# Tuning an antibody Fv against a GIY-YIG domain-containing protein

The starting design is an antibody Fv that sits across the strands and helices of its target, a GIY-YIG domain-containing protein. All structures and binding outcomes here are computational estimates, and none has been measured.

Target sequence: MGGWVYIMTNKRDGVLYVGVTADIAARVTQHRSGEGAAFCRRYGLKRLVYAEPHDDIRDAIAREKAMKAWKREWKVELIEKANAEWSDLYGTLV

Starting design: VH: QVQLQESGPGLVKPSETLSLTCTVSGFSRSIGEVHWVRQAPGKGLEWLGVILLKGFKIYNTPFTSRLTISVDTSKNQFSLKLSSVTAADTAVYYCARGQPSALLHWGQGTLVTVSS VL: EIVLTQSPDFQSVTPKEKVTITCRASQSVGSWLHWYQQKPDQSPKLLIKHASTLLSGIPSRFSGSGSGTDFTLTINSLEAEDAATYYCQQNYFVDVTFGQGTKLEIK

The predicted pose of the binder on its target:
Amino acid sequence: MGGWVYIMTNKRDGVLYVGVTADIAARVTQHRSGEGAAFCRRYGLKRLVYAEPHDDIRDAIAREKAMKAWKREWKVELIEKANAEWSDLYGTLV
Amino acid sequence: QVQLQESGPGLVKPSETLSLTCTVSGFSRSIGEVHWVRQAPGKGLEWLGVILLKGFKIYNTPFTSRLTISVDTSKNQFSLKLSSVTAADTAVYYCARGQPSALLHWGQGTLVTVSS
Amino acid sequence: EIVLTQSPDFQSVTPKEKVTITCRASQSVGSWLHWYQQKPDQSPKLLIKHASTLLSGIPSRFSGSGSGTDFTLTINSLEAEDAATYYCQQNYFVDVTFGQGTKLEIK
């Protein structure tokens, strides 16, 4: 069973939310519609700026926990290297 | 069971572009990430980069100006291009599939020699 | 950039002996450290993921331990087919790095 670790934001260098899911398209759709995490709804986090797949959901869960403990500057550096424009990736899922 | 195979020219002239293809087959789950790793003769392993999603790539910092990694999902083919090669780029090139944490499946490798 | 330094670079060993290879990271990688075996003219083979998790099909004489900056690969009773080069690899942050390798030969 696979999983995804991902980062939501509201804008370039904005508020960051790290999540994990087995179905990234469904989960990000929930966040964008306000039906997902309360944190995402509170701060309007509708832009998917990073996603990484894992073959095993347990590895994805462990990775998400590690990334949540990162300094903000590390999360920003990851986004800058993978997605320098902070483009919304939601369109690549649908 | 997952299988990866590298292919491309074994000889490339200095200053030209090295171009390789990795074909992935036998995968029964969602497509994971594909990494490129090289090994100069008698030397250690050197990570080049990864493609995570069709639009996302992370390159090892020394290679950011010369390296392009891409995917053609209709053909299950991953491509590597390394421009402006020198003798220092002579190596066995591997593609490997895994999760960001560990590289479980490796291709057999293909030797690329950079020589006049 | 996280540098992984393995020790020793080379070791000539007798079958049945215990072998210990170390990997030291220049900064903490948590448990995001993996071990590979590479025999001559072959691709690397994943032995251990996440510091201590032995992959299916890998002999139980192999084990891994450590966290943070100091990691150890142990072969408890060396067999002749274990002659190979061993690499540690981390992916805690953005860039993947490998250690320089440890070559084991049979005496």

Numbering is sequential along each chain. Binder residues carry VH or VL, and all others belong to the target.

VH rests against the strand residues Trp4, Tyr50, Glu52 and His54, and VH Arg97 forms a salt bridge with Asp55. VL covers the helical surface around Arg63 and Trp74, with salt bridges from VL Lys49 to Asp59 and from VL Asp95 to Lys81. This design is the first running best, and mutations carry forward only when a trial improves on the running best.

## 1. VL H50Y

Should VL H50Y be adopted, the target is predicted to be held about as tightly. Both rings lie against Asp59, and the hydrogen bond that tyrosine adds brings no evident gain.

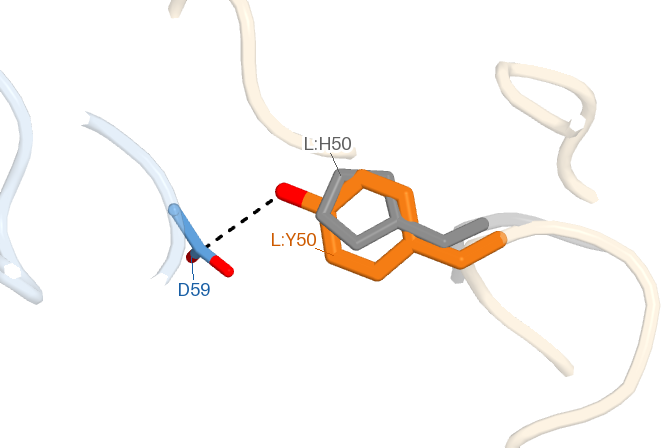
VL H50Y beside Asp59, with the old side chain gray, the new one orange and the target residue blue. Throughout, dashed lines are the polar contacts of just the one model drawn; only those that persist from model to model count as bonds in the text.

## 2. VH F27V and R29K

In the model, VH F27V with R29K seems not to matter for binding. Neither CDR-H1 position keeps in contact with the target before or after, which probably explains the tolerance.

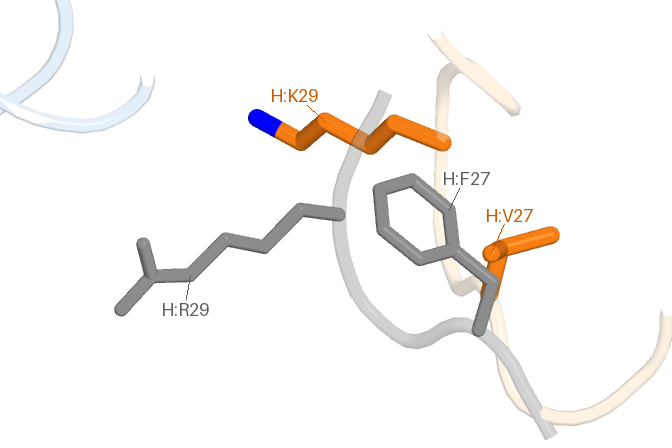
VH F27V and R29K, with the old binder laid onto the new pose and no target residue near enough to draw.

## 3. VH I58G, Q99S, P100F and VL F93Y

If we introduce VH I58G, Q99S and P100F with VL F93Y, we can expect steady binding. VH Gly58 loses Ala82 and VH Ser99 only grazes His54, while VL Tyr93 gains a hydrogen bond to Glu77. Losses and gains may cancel.

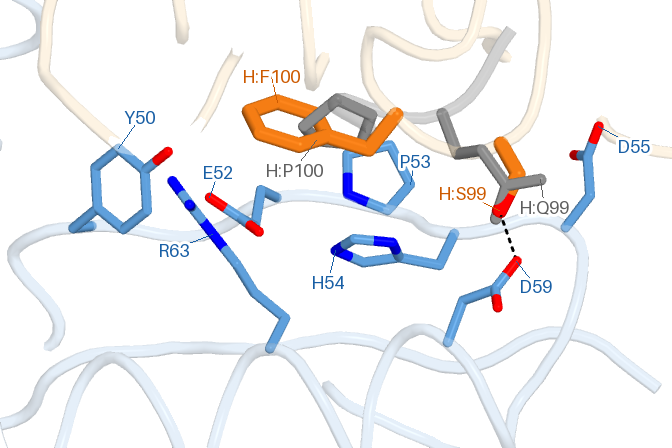
VH Q99S and P100F near target Glu52, His54, Asp55 and Asp59.

## 4. VH E33V and A102F

VH E33V with A102F is expected to raise affinity greatly, giving a new running best. VH Val33 packs against Pro53, which glutamate hardly reached, VH Phe102 brushes Asp59, and VH Gln99 gains a hydrogen bond to His54. Valine plausibly suits a proline ring among acidic neighbours better than another negative charge does, though neither mutation is tested alone.

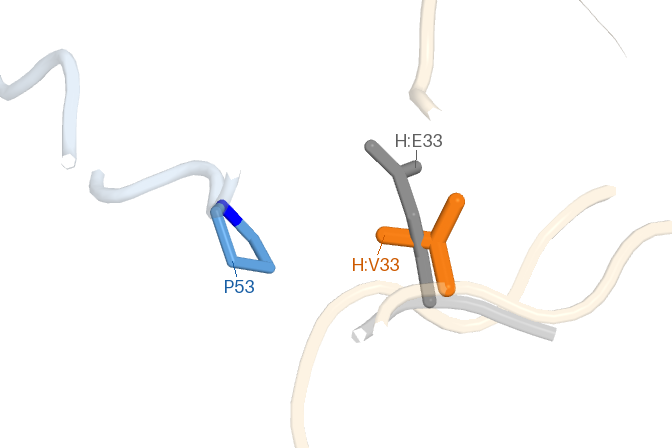
VH E33V beside target Pro53.

## 5. VH L53A and R97K

Should VH L53A and R97K be adopted, the predicted grip stays about the same. VH Ala53 nearly loses Trp4, and VH Lys97 drops the Asp55 salt bridge. VH Gln99 shifts its hydrogen bonding from His54 and Asp59 toward Asp55, perhaps compensating.

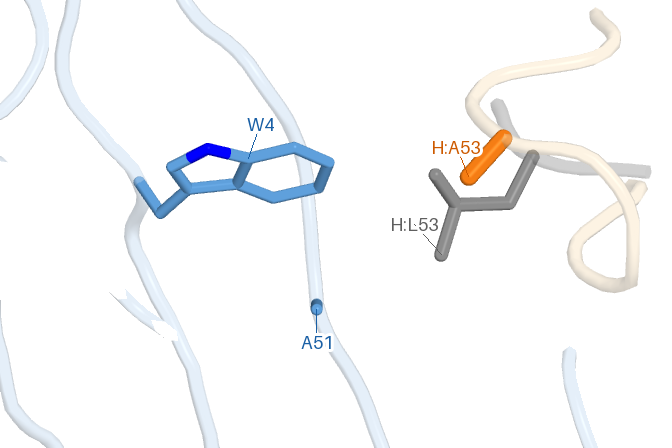
VH L53A near target Trp4 and Ala51.

## 6. VL Y92W

VL Y92W seems to make little difference to computed binding. The backbone hydrogen bond to Arg63 and the Trp74 contact persist. The larger ring also covers Ala66 and Trp70, so added contact need not mean improvement.

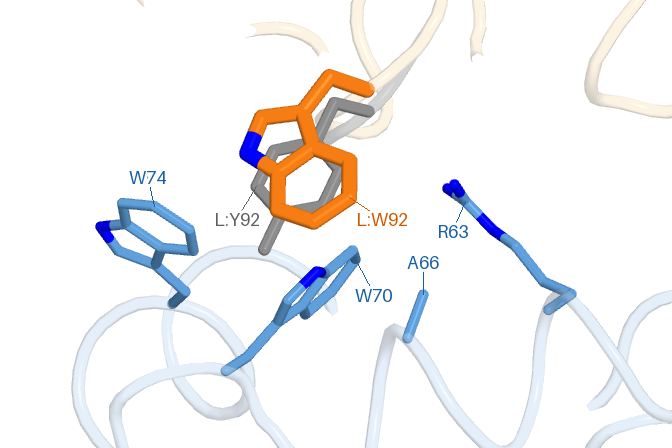
VL Y92W among target Arg63, Ala66, Trp70 and Trp74.

## 7. VH R29Y, G98M, Q99Y and S101I

If we introduce VH R29Y, G98M, Q99Y and S101I, the prediction is much looser binding. VH Gln99 hydrogen-bonds to His54, Asp59 and the Asp55 backbone, whereas tyrosine merely leans on Asp55 and Asp56. VH Ile101 adds packing against His54. The lost polar network is a plausible cause, although replacing VH Gly98 could also strain the loop.

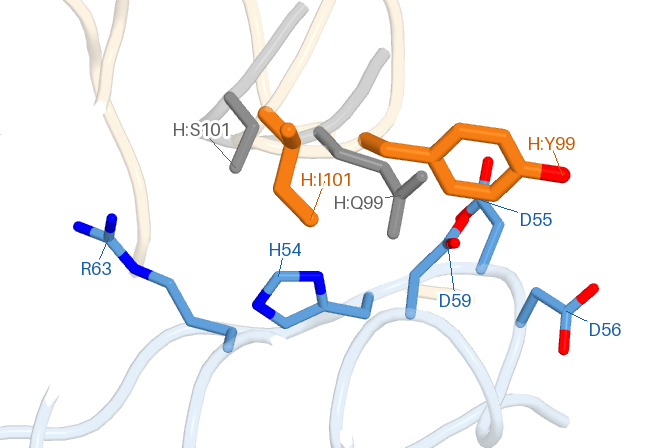
VH Q99Y and S101I near target His54, Asp55, Asp56 and Asp59.

## 8. VL N91G and D95E

VL N91G with D95E is expected to raise affinity, and both join the running best. VL Glu95 keeps the Lys81 salt bridge, while VL Gly91 loses the backbone hydrogen bond to Arg63 in this pose. The contacts do not explain the gain, though a freer backbone or a longer acidic arm might.

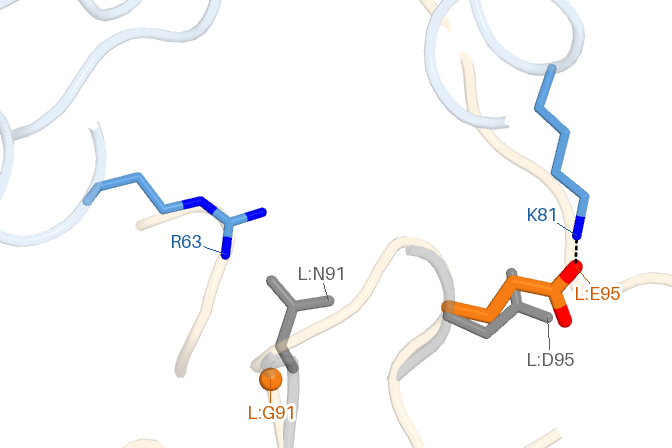
VL N91G and D95E with target Arg63 and Lys81.

## 9. VH V33I and VL G91Q

Should VH V33I and VL G91Q be adopted, the target is predicted to be held more weakly. VH Ile33 still meets Pro53 and VL Gln91 hydrogen-bonds to Arg63, but VH Thr61 loses its bond to Lys81. The extra bulk may shift how the Fv sits.

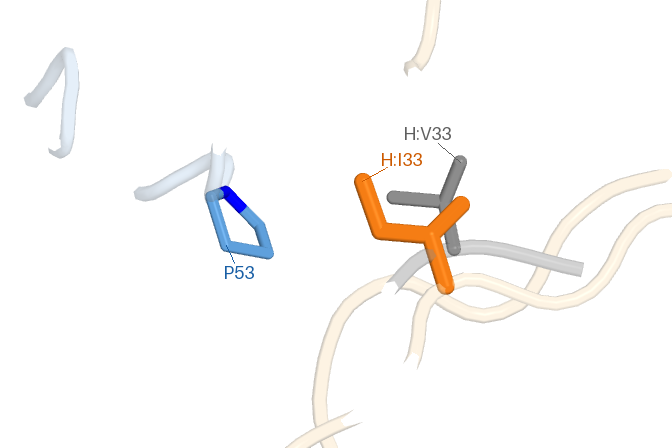
VH V33I beside target Pro53.

## 10. VH L52M and VL Y92K

VH L52M with VL Y92K seems to hurt modelled binding. VH Met52 extends from Tyr50 to Glu52 and Pro53, and VL Lys92 retains the backbone bond to Arg63. Contacts alone do not account for the decline, but a positive charge near that arginine may be unwelcome.

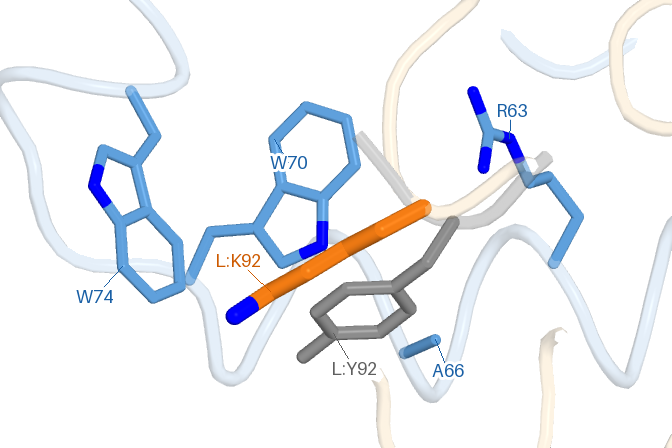
VL Y92K among target Arg63, Ala66, Trp70 and Trp74.

## 11. VL W32L

If we introduce VL W32L, we can expect tighter binding, and the running best takes it up. Leucine only skims Ala62, Arg63 and Ala66, where tryptophan packed. Meanwhile VH Phe102 and VL His50 settle against Asp59, and VH Ile58 moves from Ala82 to Leu78. The smaller side chain may let the rest of the interface seat better.

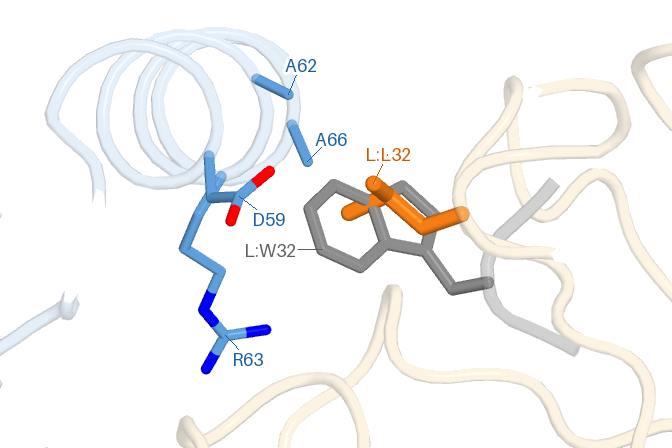
VL W32L near target Asp59, Ala62, Arg63 and Ala66.

## 12. VH R97Q and F102L

VH R97Q with F102L is expected to lower affinity. The Asp55 salt bridge and the ring's contact with Asp59 both vanish, although CDR-H1 picks up bonds to Asp55. Since losing that bridge is tolerated in trial 5, the ring may matter more.

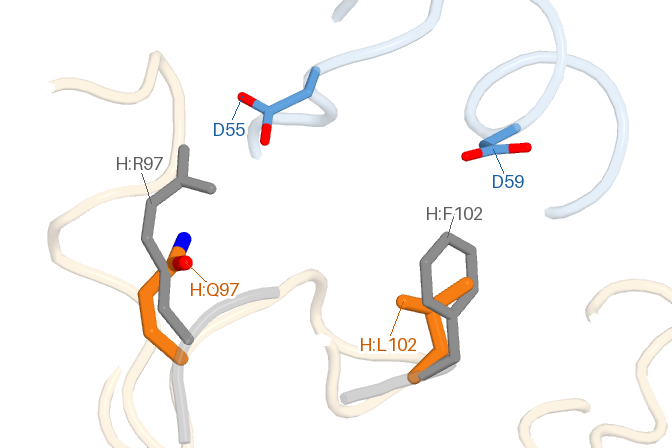
VH R97Q and F102L with target Asp55 and Asp59.

## 13. VH F102H and VL Y92M

Should VH F102H and VL Y92M be adopted, the computed hold weakens. VH His102 still touches Asp59, but VL Met92 gives up packing against Trp70 and the backbone bond to Arg63. An aromatic ring may suit that patch better, though the histidine could share the blame.

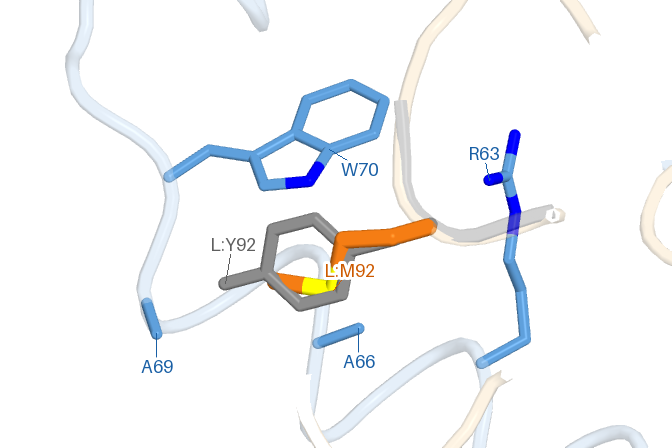
VL Y92M among target Arg63, Ala66, Ala69 and Trp70.

## 14. VH V33Y, F56Y, Q99D and VL G91I

VH V33Y, F56Y and Q99D with VL G91I seem to hurt predicted binding severely. VH Asp99 puts a negative charge beside Asp59, where glutamine offered a hydrogen bond. VH Tyr33 scarcely meets Pro53, VH Tyr56 loses Leu89, and VL Ile91 lacks the backbone bond to Arg63 that glycine has by now regained. Repulsion and poor fit probably combine.

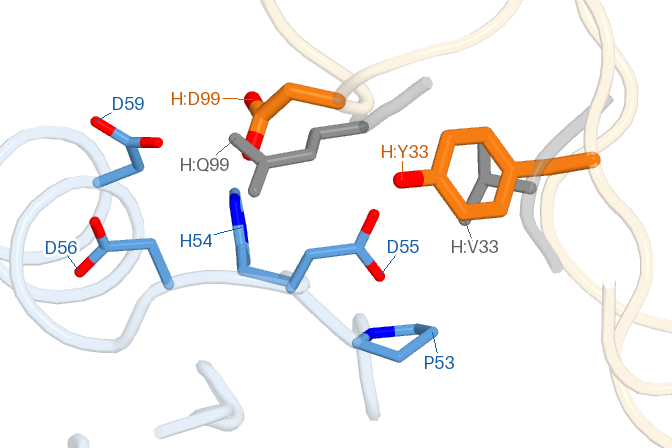
VH Q99D and V33Y near target Pro53, His54, Asp55 and Asp59.

## 15. VH L53F, F56M, P100M and VL F93G

If we introduce VH L53F, F56M and P100M with VL F93G, the model gives tighter binding, and all four enter the running best. VH Phe53 reaches beyond Trp4 to Ala51, Leu89 and Leu93, while VH Met56 adds Tyr50 and Ala51. VH Met100 keeps Glu52 but leaves His54. VL Gly93 releases Trp74, which VL Ile2 and VL Gln27 now contact. Fuller coverage of the hydrophobic patch is a likely benefit, but no mutation is isolated.

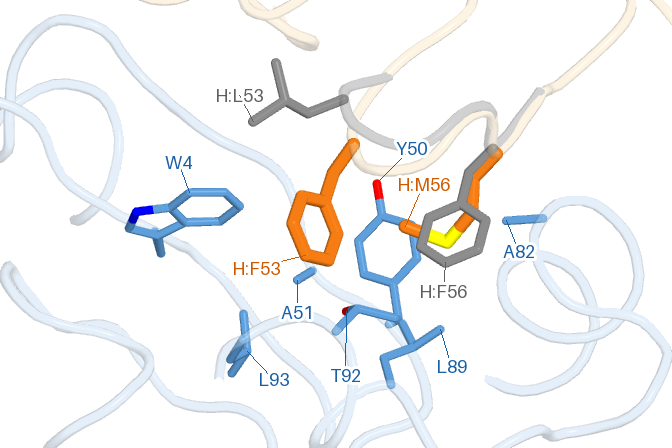
VH L53F and F56M among target Trp4, Tyr50, Ala51, Leu89 and Leu93.

## 16. VH R29V and K57T

VH R29V with K57T is expected to leave affinity essentially intact. VH Val29 stays clear of the target, and VH Thr57, like lysine, only grazes Lys81 and Ala82. Both positions appear peripheral.

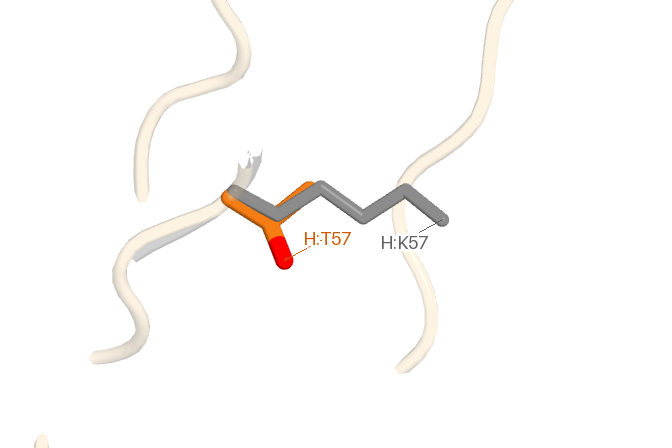
VH K57T, with no target residue near enough to draw.

## 17. VH K57F and VL L32W

Should VH K57F and VL L32W be adopted, a weaker hold is predicted. VH Phe57 remains marginal. VL Trp32 recovers its packing against Ala62, Arg63 and Ala66, but CDR-H2 loses contacts with Thr92, Ala51 and Leu78. Together with trial 11, this suggests that tryptophan here disturbs the fit elsewhere.

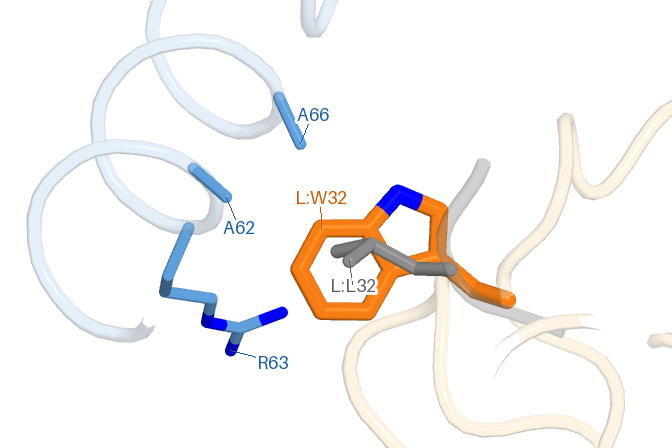
VL L32W beside target Ala62, Arg63 and Ala66.

## 18. VH M56L, R97Y and VL G93F, V94R

VH M56L and R97Y with VL G93F and V94R seem to hurt computed binding. VL Arg94 gains a salt bridge to Glu77 but abandons Trp70 and Trp74. VL Phe93 meets Trp74 as VL Ile2 and VL Tyr92 leave it. VH Tyr97 loses the Asp55 bridge, and VH Leu56 trades Ala51 and Ala82 for Asn83. The new charge pair apparently cannot repay these losses.

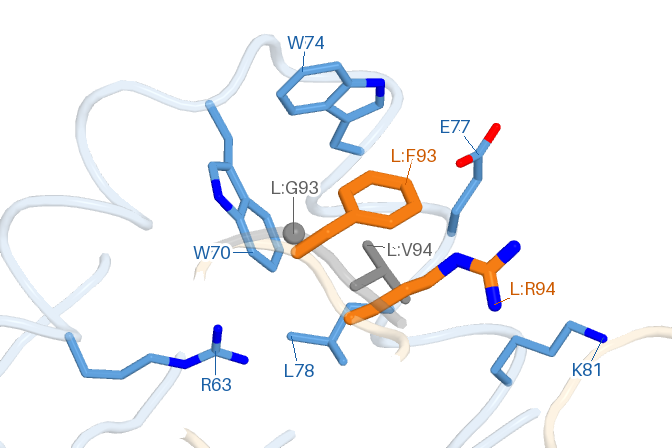
VL G93F and V94R near target Trp70, Trp74, Glu77 and Lys81.

## What the predictions favor

The overall best is the design from trial 15, predicted to bind far better than the start and with a confidently modelled interface. It carries VH E33V, L53F, F56M, P100M and A102F, with VL W32L, N91G, F93G and D95E.

Final design: VH: QVQLQESGPGLVKPSETLSLTCTVSGFSRSIGVVHWVRQAPGKGLEWLGVILFKGMKIYNTPFTSRLTISVDTSKNQFSLKLSSVTAADTAVYYCARGQMSFLLHWGQGTLVTVSS VL: EIVLTQSPDFQSVTPKEKVTITCRASQSVGSLLHWYQQKPDQSPKLLIKHASTLLSGIPSRFSGSGSGTDFTLTINSLEAEDAATYYCQQGYGVEVTFGQGTKLEIK

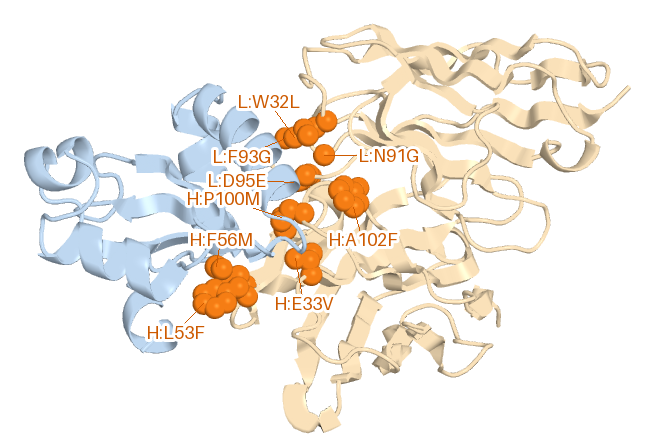
The final complex, with the target pale blue, the binder pale orange and side chains that differ from the start as orange spheres.

The predictions favor hydrophobic coverage of the target's strands and nearby leucines: compact VH Val33 on Pro53, with VH Phe53 and VH Met56 spanning Trp4, Tyr50 and Leu89. Around His54, Asp55 and Asp59, they favor a neutral hydrogen-bonding partner, VH Gln99, accompanied by the ring of VH Phe102.

On the helical side, they favor an aromatic at VL position 92 and nonpolar VL Val94 against Trp70 and Trp74, backbone bonds from VL Gly91 and VL Gly93 to Arg63, and an acid at VL position 95 facing Lys81.

They disfavor an acid at VH position 99, and extra bulk at VH position 33 or VL positions 32 and 91. Most of these preferences are inferred from grouped mutations. The most direct evidence is for leucine over tryptophan at VL position 32, where less local contact gives tighter predicted binding.